The target is 5-hydroxyisourate hydrolase: MSTLSTHILDISTGRPAQGVKIALEREGALVARGVTDDNGRIGELGAGTLAPGRYRLCAEIGEWFAASGRETLYLSAQIDFVIREAAGEHYHLPFLISPGGWSTYRGS

The starting binder is a nanobody, numbered sequentially along its chain: QLQLVESGGGLVQAGGSLRLSCTASGSAIAMGWFRQGPGKEREFVAVIDLLLGITYYVDSVKGRFTISRDNAKNTLYLQMNSLKSEDTAVYYCAAWTIGPKITSYWGKGTRVTVSS

Folding the sequences together gives this model.
């Protein structure tokens, strides 16, 4: 059983990205969704238990930037990752976003 | 606590160049520069993510300013070329960490005055 959290920081303002729509897919099927809170965070995605498998975490950053009048080439930011451990690992996969680019890393 | 110390500000003629430095006391996931002109709100200038080196600039400085880092010295730079009077501001170094919440850290600023 594994858990997943995310954080989104807008590095072009230095502020948490509140209100970003997030979807989590397993093998192409939606398994959870959420919206980042006032701190840019979703603390637990997928009802607290994620089976091993291949996942995609998708952040709808294009519409989020558009809502504040900022143009970007990017529609979404997507992280494809694998959960291999059934023994209760926690995965923290933040996004660092700007209109000109984005990145991720495995956090803690 | 992450501490940020800027240096390199000063008085420079329009068309001139200046390099700002910011030394960080610890690790961050991103660092950047913001500036505050007289009577204005603090505004974004440039940012670099420290994991992949992705940079982003406000349109008014593209092609003139270059953000870079020296990981060995834990120092962020802003090379400012072709300076204009509009660039007059206090320049603040910023850094971010992600833990239980996103935390931002700010330096005290370094003043840049561009004269014609």
């Amino acid at each position: 059983m594994s858990t997943l959290s995310t954080h989104i920081l807008d590095i072009s303002t230095g502020r948490p990205a509140q209100g970003v729509k997030i979807a989590l897919e397993r093998e192409g099927a939606l398994v959870a969704r959420g919206v980042t809170d006032d701190n840019g965070r979703i603390g637990e995605l997928g009802a607290g238990t994620l089976a091993p498998g291949r996942y995609r975490l998708c952040a709808e950053i294009g519409e989020w930037f558009a809502a504040s009048g900022r143009e970007t080439l990017y529609l979404s930011a997507q992280i494809d990752f694998v959960i291999r451990e059934a023994a209760g690992e926690h995965y923290h996969l933040p996004f660092l976003i700007s209109p000109g680019g984005w990145s991720t890393y495995r956090g803690s | 606590q992450l501490q940020l110390v800027e240096s390199g500000g000063g008085l420079v003629q329009a068309g001139g160049s200046l390099r700002l430095s910011c030394t960080a006391s610890g690790s961050a996931i991103a660092m950047g520069w913001f500036r505050q002109g007289p009577g204005k709100e603090r505004e974004f200038v440039a940012v670099i993510d420290l994991l992949l080196g992705i940079t982003y600039y406000v349109d008014s400085v593209k092609g003139r300013f270059t953000i870079s880092r020296d990981n060995a010295k834990n120092t962020l730079y802003l090379q400012m070329n072709s300076l204009k009077s509009e660039d007059t501001a206090v320049y603040y170094c910023a850094a971010w960490t992600i833990g239980p919440k996103i935390t931002s850290y700010w330096g005290k600023g370094t003043r840049v005055t561009v004269s014609s």

Every structure and outcome here comes from prediction, and none from measurement.

## Ala30→Ser

Our template, the best design so far, is at first the starting nanobody, whose Ala30 just grazes target Ile11. Should we expect Ala30→Ser to leave binding intact, or change it?

Change it for the worse, the prediction says, so alanine stays. The candidate has no reliable pose, though we might infer that a hydroxyl is unwelcome beside a nonpolar isoleucine.

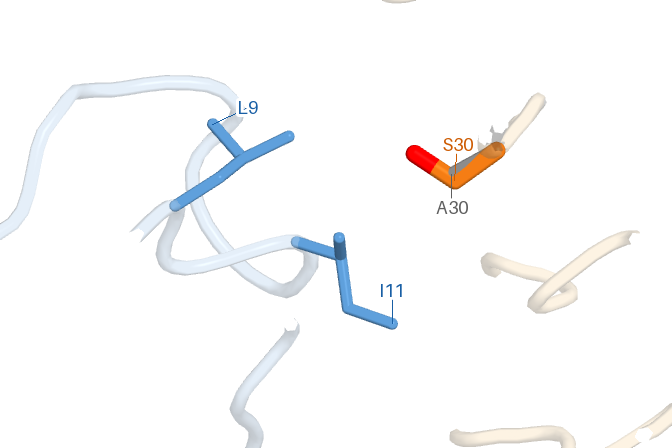
Ala30→Ser laid onto the template's pose near target Leu9 and Ile11, with the old side chain gray, the new one orange and target residues blue. Throughout, dashed lines are the polar contacts of just the one model drawn; the description keeps to bonds found in a majority of the models.

## Ile102→Tyr

Binder Ile102 rests against target His7, Leu9 and Pro16. How would you categorise Ile102→Tyr: affinity-enhancing, affinity-reducing or affinity-neutral?

Affinity-reducing, by prediction, and we keep isoleucine. No convincing bound arrangement emerges; perhaps the long aromatic side chain fits this patch poorly.

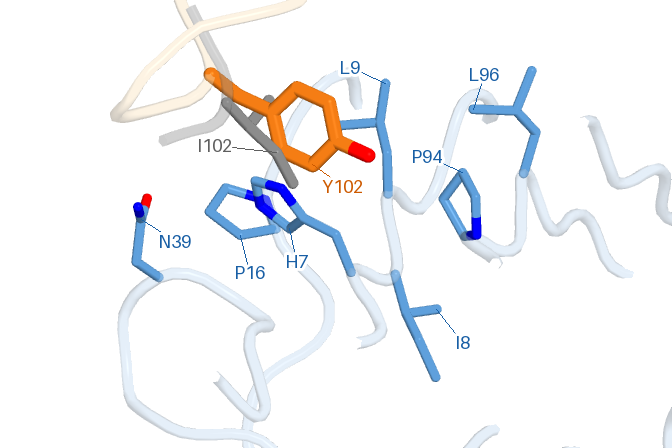
Ile102→Tyr among target residues including His7, Leu9 and Pro16.

## Leu51→Phe

Binder Leu51 leans on target Tyr105. Following Leu51→Phe, how does the candidate compare with the template?

It is predicted to bind comparably, and the template stands. Phenylalanine meets the same tyrosine, so the ring apparently offers little that leucine does not.

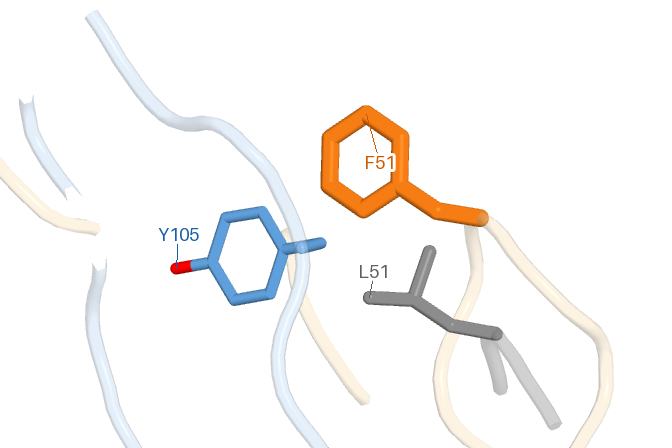
Leu51→Phe beside target Tyr105.

## Lys101→Ser

Binder Lys101 only brushes target His7. Is binding better after Lys101→Ser, or not?

Not better; it is modelled as about the same, and lysine stays. Serine also skims the histidine, while binder Ile102 loses its contact there. Lysine's length and charge seem to matter little.

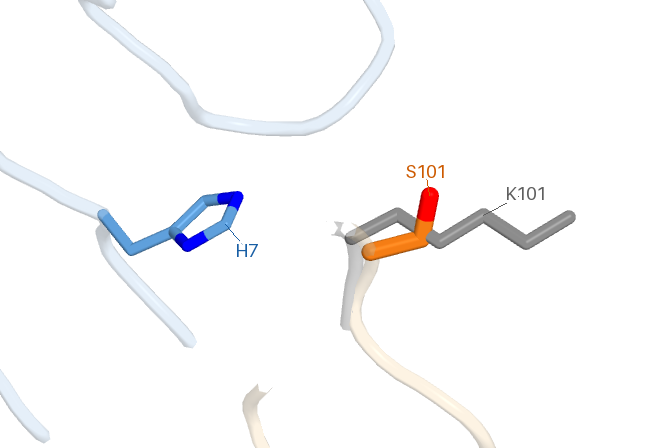
Lys101→Ser beside target His7.

## Asp49→Leu

Binder Asp49 makes a hydrogen bond to target Ser103. Should we expect Asp49→Leu to preserve binding, or alter it?

Alter it: predicted binding is worse, and we keep aspartate. The candidate cannot be placed with confidence, but leucine's side chain cannot form that hydrogen bond, a plausible cause.

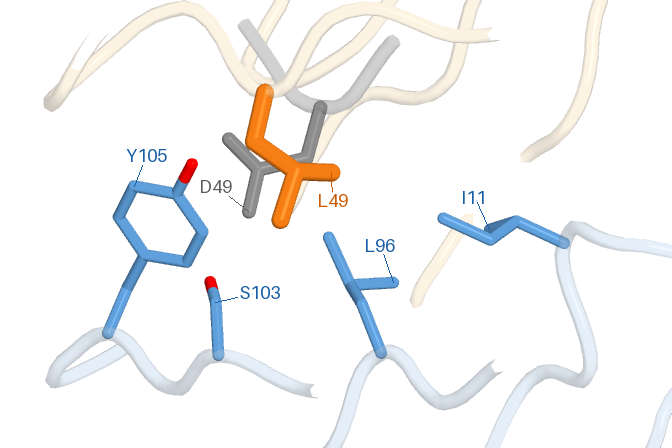
Asp49→Leu with target Ile11, Leu96, Ser103 and Tyr105.

## Ile102→Gln

Return to binder Ile102, against target His7, Leu9 and Pro16. Does Ile102→Gln enhance affinity, reduce it or do neither?

It reduces the computed affinity, so the template holds. With no trustworthy pose, we can only suspect that a flexible polar amide is a poor substitute for compact hydrocarbon.

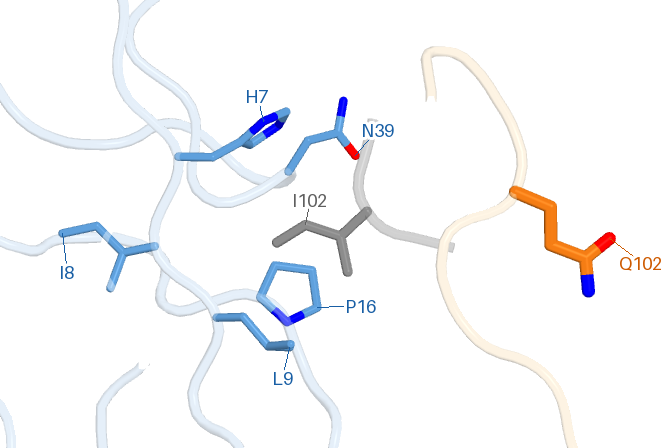
Ile102→Gln laid onto the template's pose near target His7, Leu9 and Pro16.

## Leu52→Asn

Binder Leu52 lies against target Ser103. After Leu52→Asn, how does binding compare with the template's?

It is predicted to be far better, and this candidate becomes the template. Asn52 hydrogen-bonds to the backbone of target Trp102. Binder Ala30 now settles on target Ile11, and binder Leu51 on target Leu96 and Ser103, while binder Tyr56 leaves target Gly100. A small amide suits exposed backbone on a strand, but the gain may also come from the closer seating of other residues.

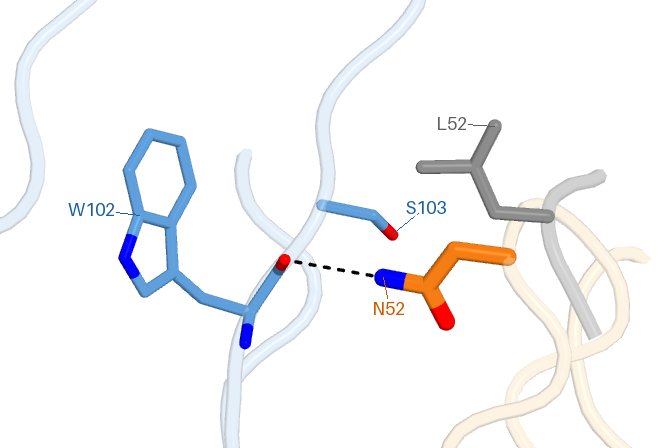
Leu52→Asn with target Trp102 and Ser103.

## Leu51→Asn

Binder Leu51 now touches target Leu96, Ser103 and Tyr105. Is binding better after Leu51→Asn, or not?

Better, yes, in the prediction, and we carry Asn51 forward with Asn52. It trades those packing contacts for a hydrogen bond to target Ser103, and binder Asp49 gains contact with target Leu96. A polar partner plausibly suits the serine's hydroxyl in this template.

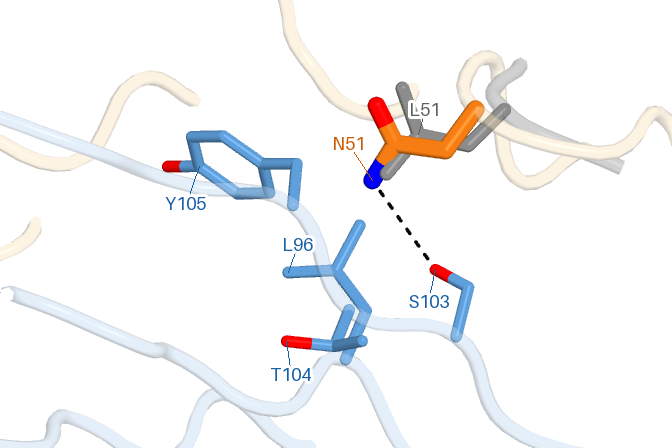
Leu51→Asn with target Leu96, Ser103, Thr104 and Tyr105.

## Asp49→Gly

Binder Asp49 sits against target Ile11 and Leu96 while bonding to Ser103. Would you expect Asp49→Gly to leave binding as it is?

No, the computed binding is far worse, and aspartate stays. There is no dependable pose to inspect. Glycine removes the side chain and loosens the backbone, probably sacrificing both the packing and the bond.

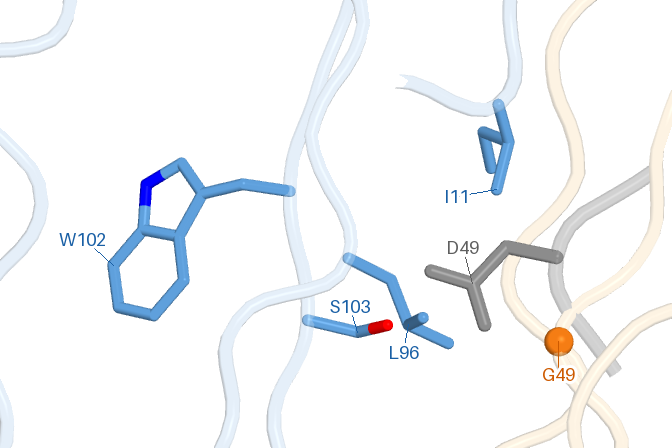
Asp49→Gly with target Ile11, Leu96, Trp102 and Ser103.

## Trp96→Met

Binder Trp96 covers target Leu9 and Gly14 and hydrogen-bonds to that glycine's backbone. Is Trp96→Met affinity-enhancing, affinity-reducing or affinity-neutral?

Affinity-enhancing, as modelled, so Met96 joins the template. It gives up the bond, keeps both packing partners and adds target Ile11. Binder Ile29 and Ile98 reach target Leu9, with Ile29 leaving target Tyr105, and binder Phe34 reaches target Ser12. A slim, flexible side chain may follow this nonpolar surface better than a rigid double ring.

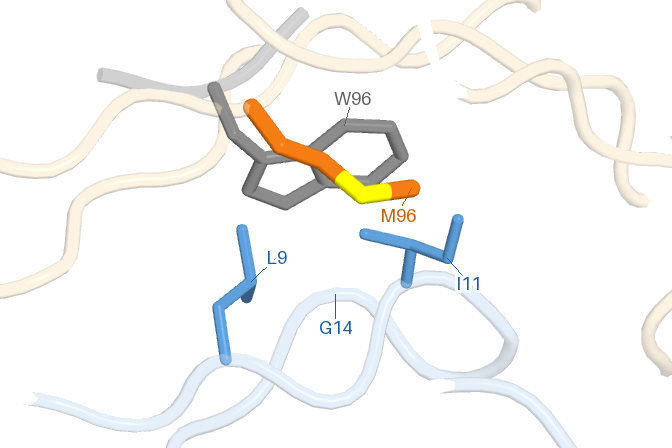
Trp96→Met with target Leu9, Ile11 and Gly14.

## Val47→Leu

Binder Val47 presses against target Ile11. Following Val47→Leu, how does the candidate stand against the template?

It is predicted to bind far worse, and we keep valine. No credible pose results. Both residues are hydrophobic, so the likely trouble is leucine's extra length or different branching.

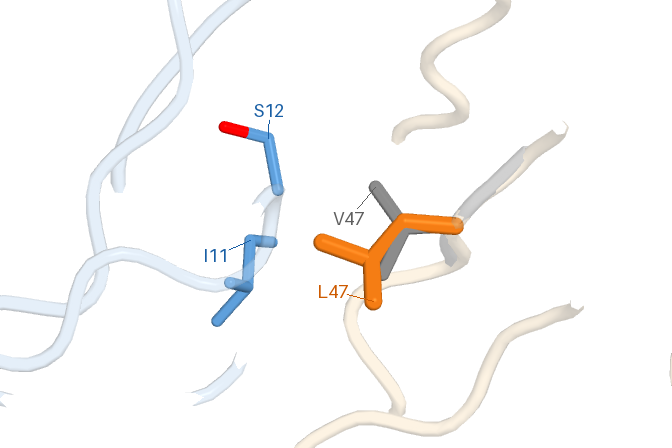
Val47→Leu laid onto the template's pose near target Ile11 and Ser12.

## Asn52→Ile

Binder Asn52 bonds to the backbone of target Trp102. Does Asn52→Ile improve binding, or not?

It does not; predicted binding is about unchanged, and asparagine stays. Isoleucine rests on target Ser103, which loses its bond with binder Asn51. Binder Asp49 leaves target Ile11, and binder Ile29 shifts from target Leu9 to Tyr105. The backbone bond thus looks dispensable here, and the contacts do not explain why isoleucine matches asparagine when leucine, in an earlier template, falls far short.

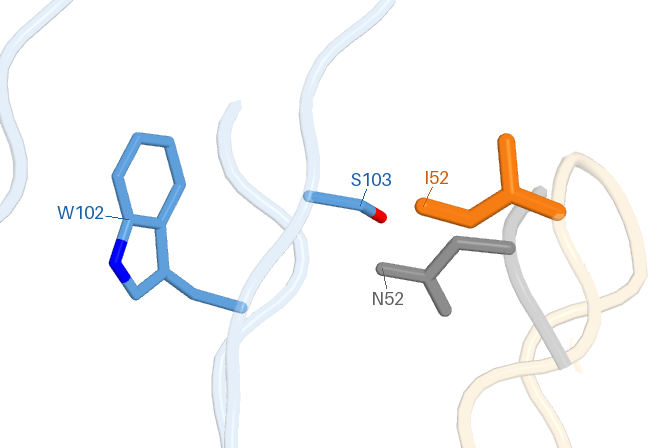
Asn52→Ile with target Trp102 and Ser103.

## Tyr56→Leu

In this template, binder Tyr56 spans target Ser12, Ser98, Pro99 and Gly100. Should Tyr56→Leu leave binding intact, or change it?

Change it, for the worse in the prediction, so tyrosine stays. Leucine reaches only target Gly100, suggesting that the ring's breadth matters. Binder Asp49 also loses target Ile11, and binder Asn51 its hydrogen bond. New contacts elsewhere, with target Tyr105 and Gly14, apparently fail to compensate.

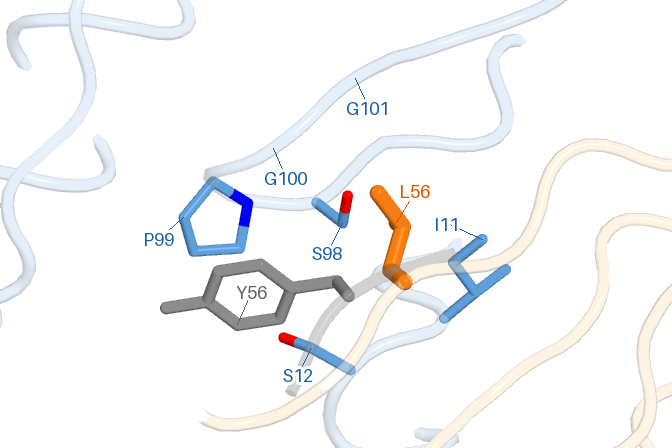
Tyr56→Leu among target residues including Ser12, Ser98, Pro99 and Gly100.

## Asp49→Lys

Consider binder Asp49 again, touching target Ile11 and Leu96 and bonded to Ser103. Where does Asp49→Lys belong: enhancing, reducing or neutral?

Strongly affinity-reducing, by computation, and the template is unchanged. The pose is unresolved. Since leucine and glycine also lose ground, this site probably favors a short hydrogen-bond acceptor, though we cannot separate the role of charge from that of shape.

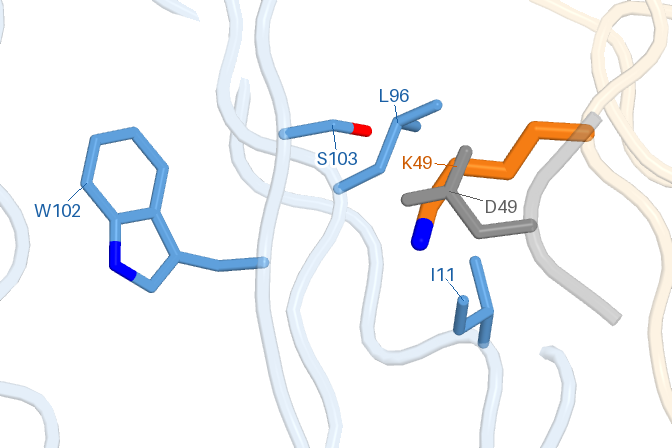
Asp49→Lys with target Ile11, Leu96, Trp102 and Ser103.

## Ile98→Phe

Binder Ile98 contacts target His7 and Leu9. With Ile98→Phe, how does the candidate compare?

It is expected to bind comparably, so we retain isoleucine. The ring keeps both partners and adds target Ile8, Pro94, Leu96 and Tyr105, while binder Ser104 packs against target Gly14. A wider footprint need not bring a gain; perhaps accommodating the ring costs as much as it returns.

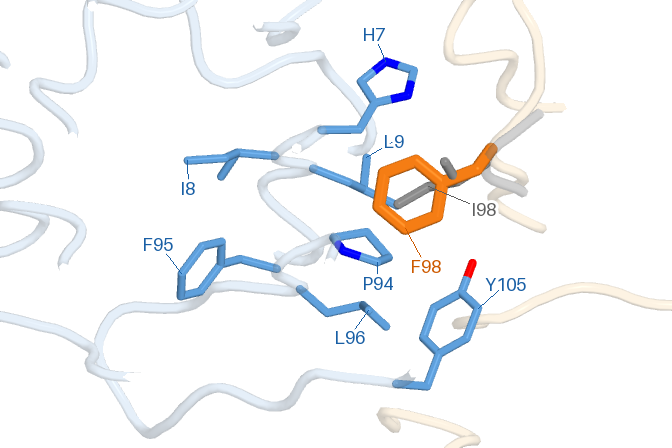
Ile98→Phe among target residues including His7, Leu9, Pro94, Leu96 and Tyr105.

## Asn51→Leu

Binder Asn51 hydrogen-bonds to target Ser103. Is binding better after Asn51→Leu, or not?

Not better; the prediction is about level, and Asn51 remains. Leucine replaces the bond with packing against target Leu96 and Tyr105. Asparagine has the advantage alongside binder Trp96 but no clear one alongside Met96, so this mutation's value seems to depend on the surrounding interface.

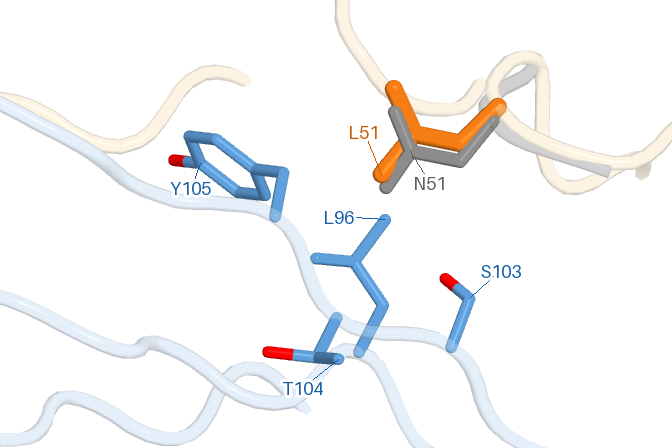
Asn51→Leu with target Leu96, Ser103, Thr104 and Tyr105.

## Val47→Ser

Back at binder Val47, the partner is target Ile11. Should we expect Val47→Ser to preserve binding, or change it?

Change it, and greatly for the worse as modelled, so valine stays. Serine still touches that isoleucine and even bonds to its backbone, and binder Ile29 gains target Tyr105. However, binder Asp49 loses target Ile11, and binder Asn51 its bond to target Ser103. Taken with the leucine result, this suggests that valine's size and nonpolar character both matter.

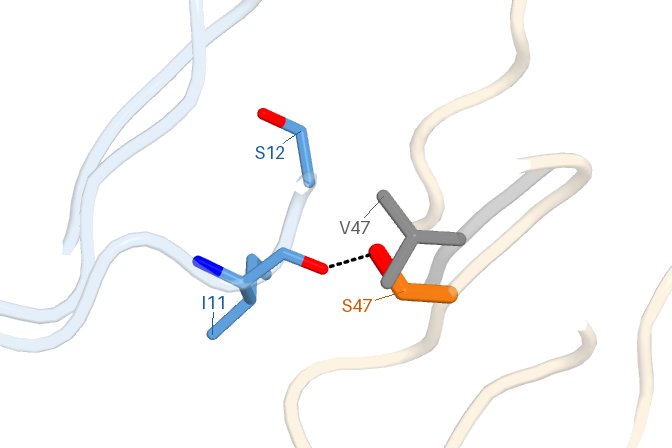
Val47→Ser with target Ile11 and Ser12.

## Ile98→Ser

Binder Ile98 still lies on target His7 and Leu9. Would you call Ile98→Ser affinity-enhancing, affinity-reducing or affinity-neutral?

Sharply affinity-reducing, in the prediction, and we keep isoleucine. Serine abandons both partners for target Tyr105, although the backbone of binder Pro100 gains a hydrogen bond to target Arg41. Since phenylalanine is tolerated, the loss of hydrophobic bulk is the likely cause.

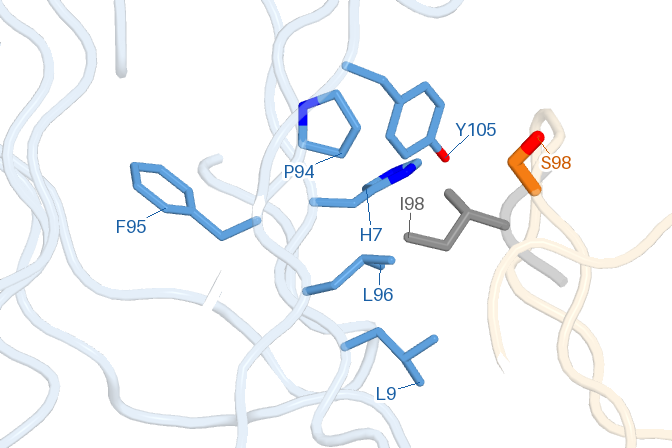
Ile98→Ser among target residues including His7, Leu9 and Tyr105.

## Ile102→Phe

Binder Ile102 touches target His7, Leu9 and Pro16, and its backbone now bonds to target Asn39. Following Ile102→Phe, how does binding compare with the template's?

It is computed to be worse, so isoleucine stays. Phenylalanine keeps the packing and adds target Ile8, but the backbone bond disappears and binder Phe34 leaves target Ser12. New contacts elsewhere, with target Gly101 and Arg41, do not rescue it. As with tyrosine, a ring may disturb how this binder loop sits.

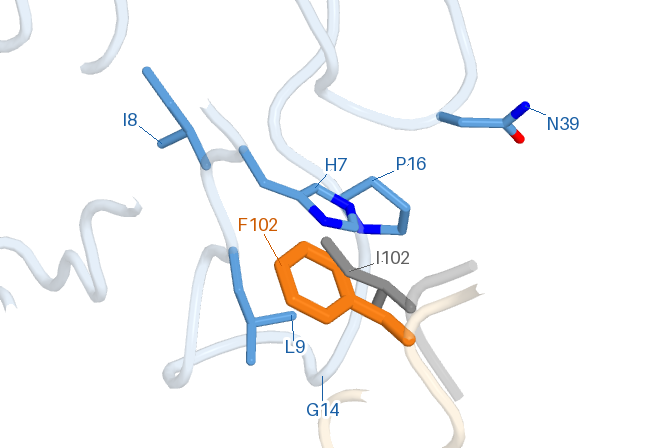
Ile102→Phe among target residues including His7, Leu9, Pro16 and Asn39.

## What the target asks of a binder

The best design in the series carries Leu51→Asn, Leu52→Asn and Trp96→Met. It has a confidently modelled interface and is predicted to bind far better than the starting nanobody.

Its sequence is: QLQLVESGGGLVQAGGSLRLSCTASGSAIAMGWFRQGPGKEREFVAVIDLNNGITYYVDSVKGRFTISRDNAKNTLYLQMNSLKSEDTAVYYCAAMTIGPKITSYWGKGTRVTVSS

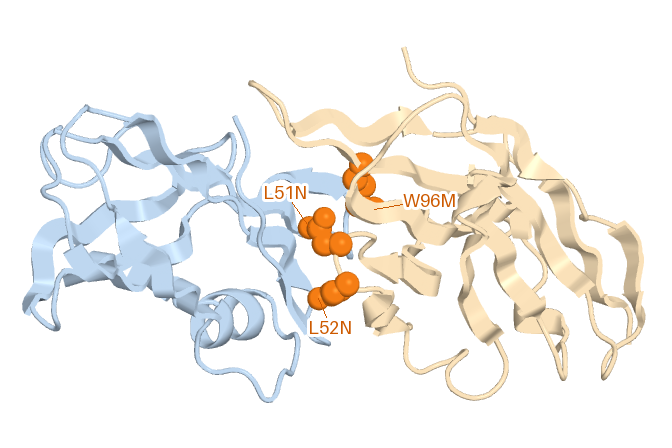
The whole final complex, with the target pale blue, the binder pale orange and side chains that differ from the start as orange spheres.

So what do the predictions favor? First, well-fitted nonpolar side chains over target His7, Leu9, Ile11 and Pro16. On the binder, that means alanine at 30, valine at 47, flexible methionine at 96, isoleucine or phenylalanine at 98, and isoleucine at 102. They also favor a broad tyrosine at binder position 56, bridging target Ser12 and the stretch from Ser98 to Gly100.

Second, they favor short polar side chains facing target Trp102 and Ser103. Binder Asp49 outranks every replacement tried. Asparagines at binder positions 51 and 52 each bring a predicted gain on entry, although the final template tolerates either leucine at 51 or isoleucine at 52.

The changes to avoid most, by these predictions, are leucine or serine at binder position 47, glycine or lysine at 49, and serine at 98. Also disfavored are serine at 30, leucine at 49 or 56, and tyrosine, phenylalanine or glutamine at 102. Throughout, the predictions favor a side chain whose shape and polarity suit its site over one that merely adds contacts.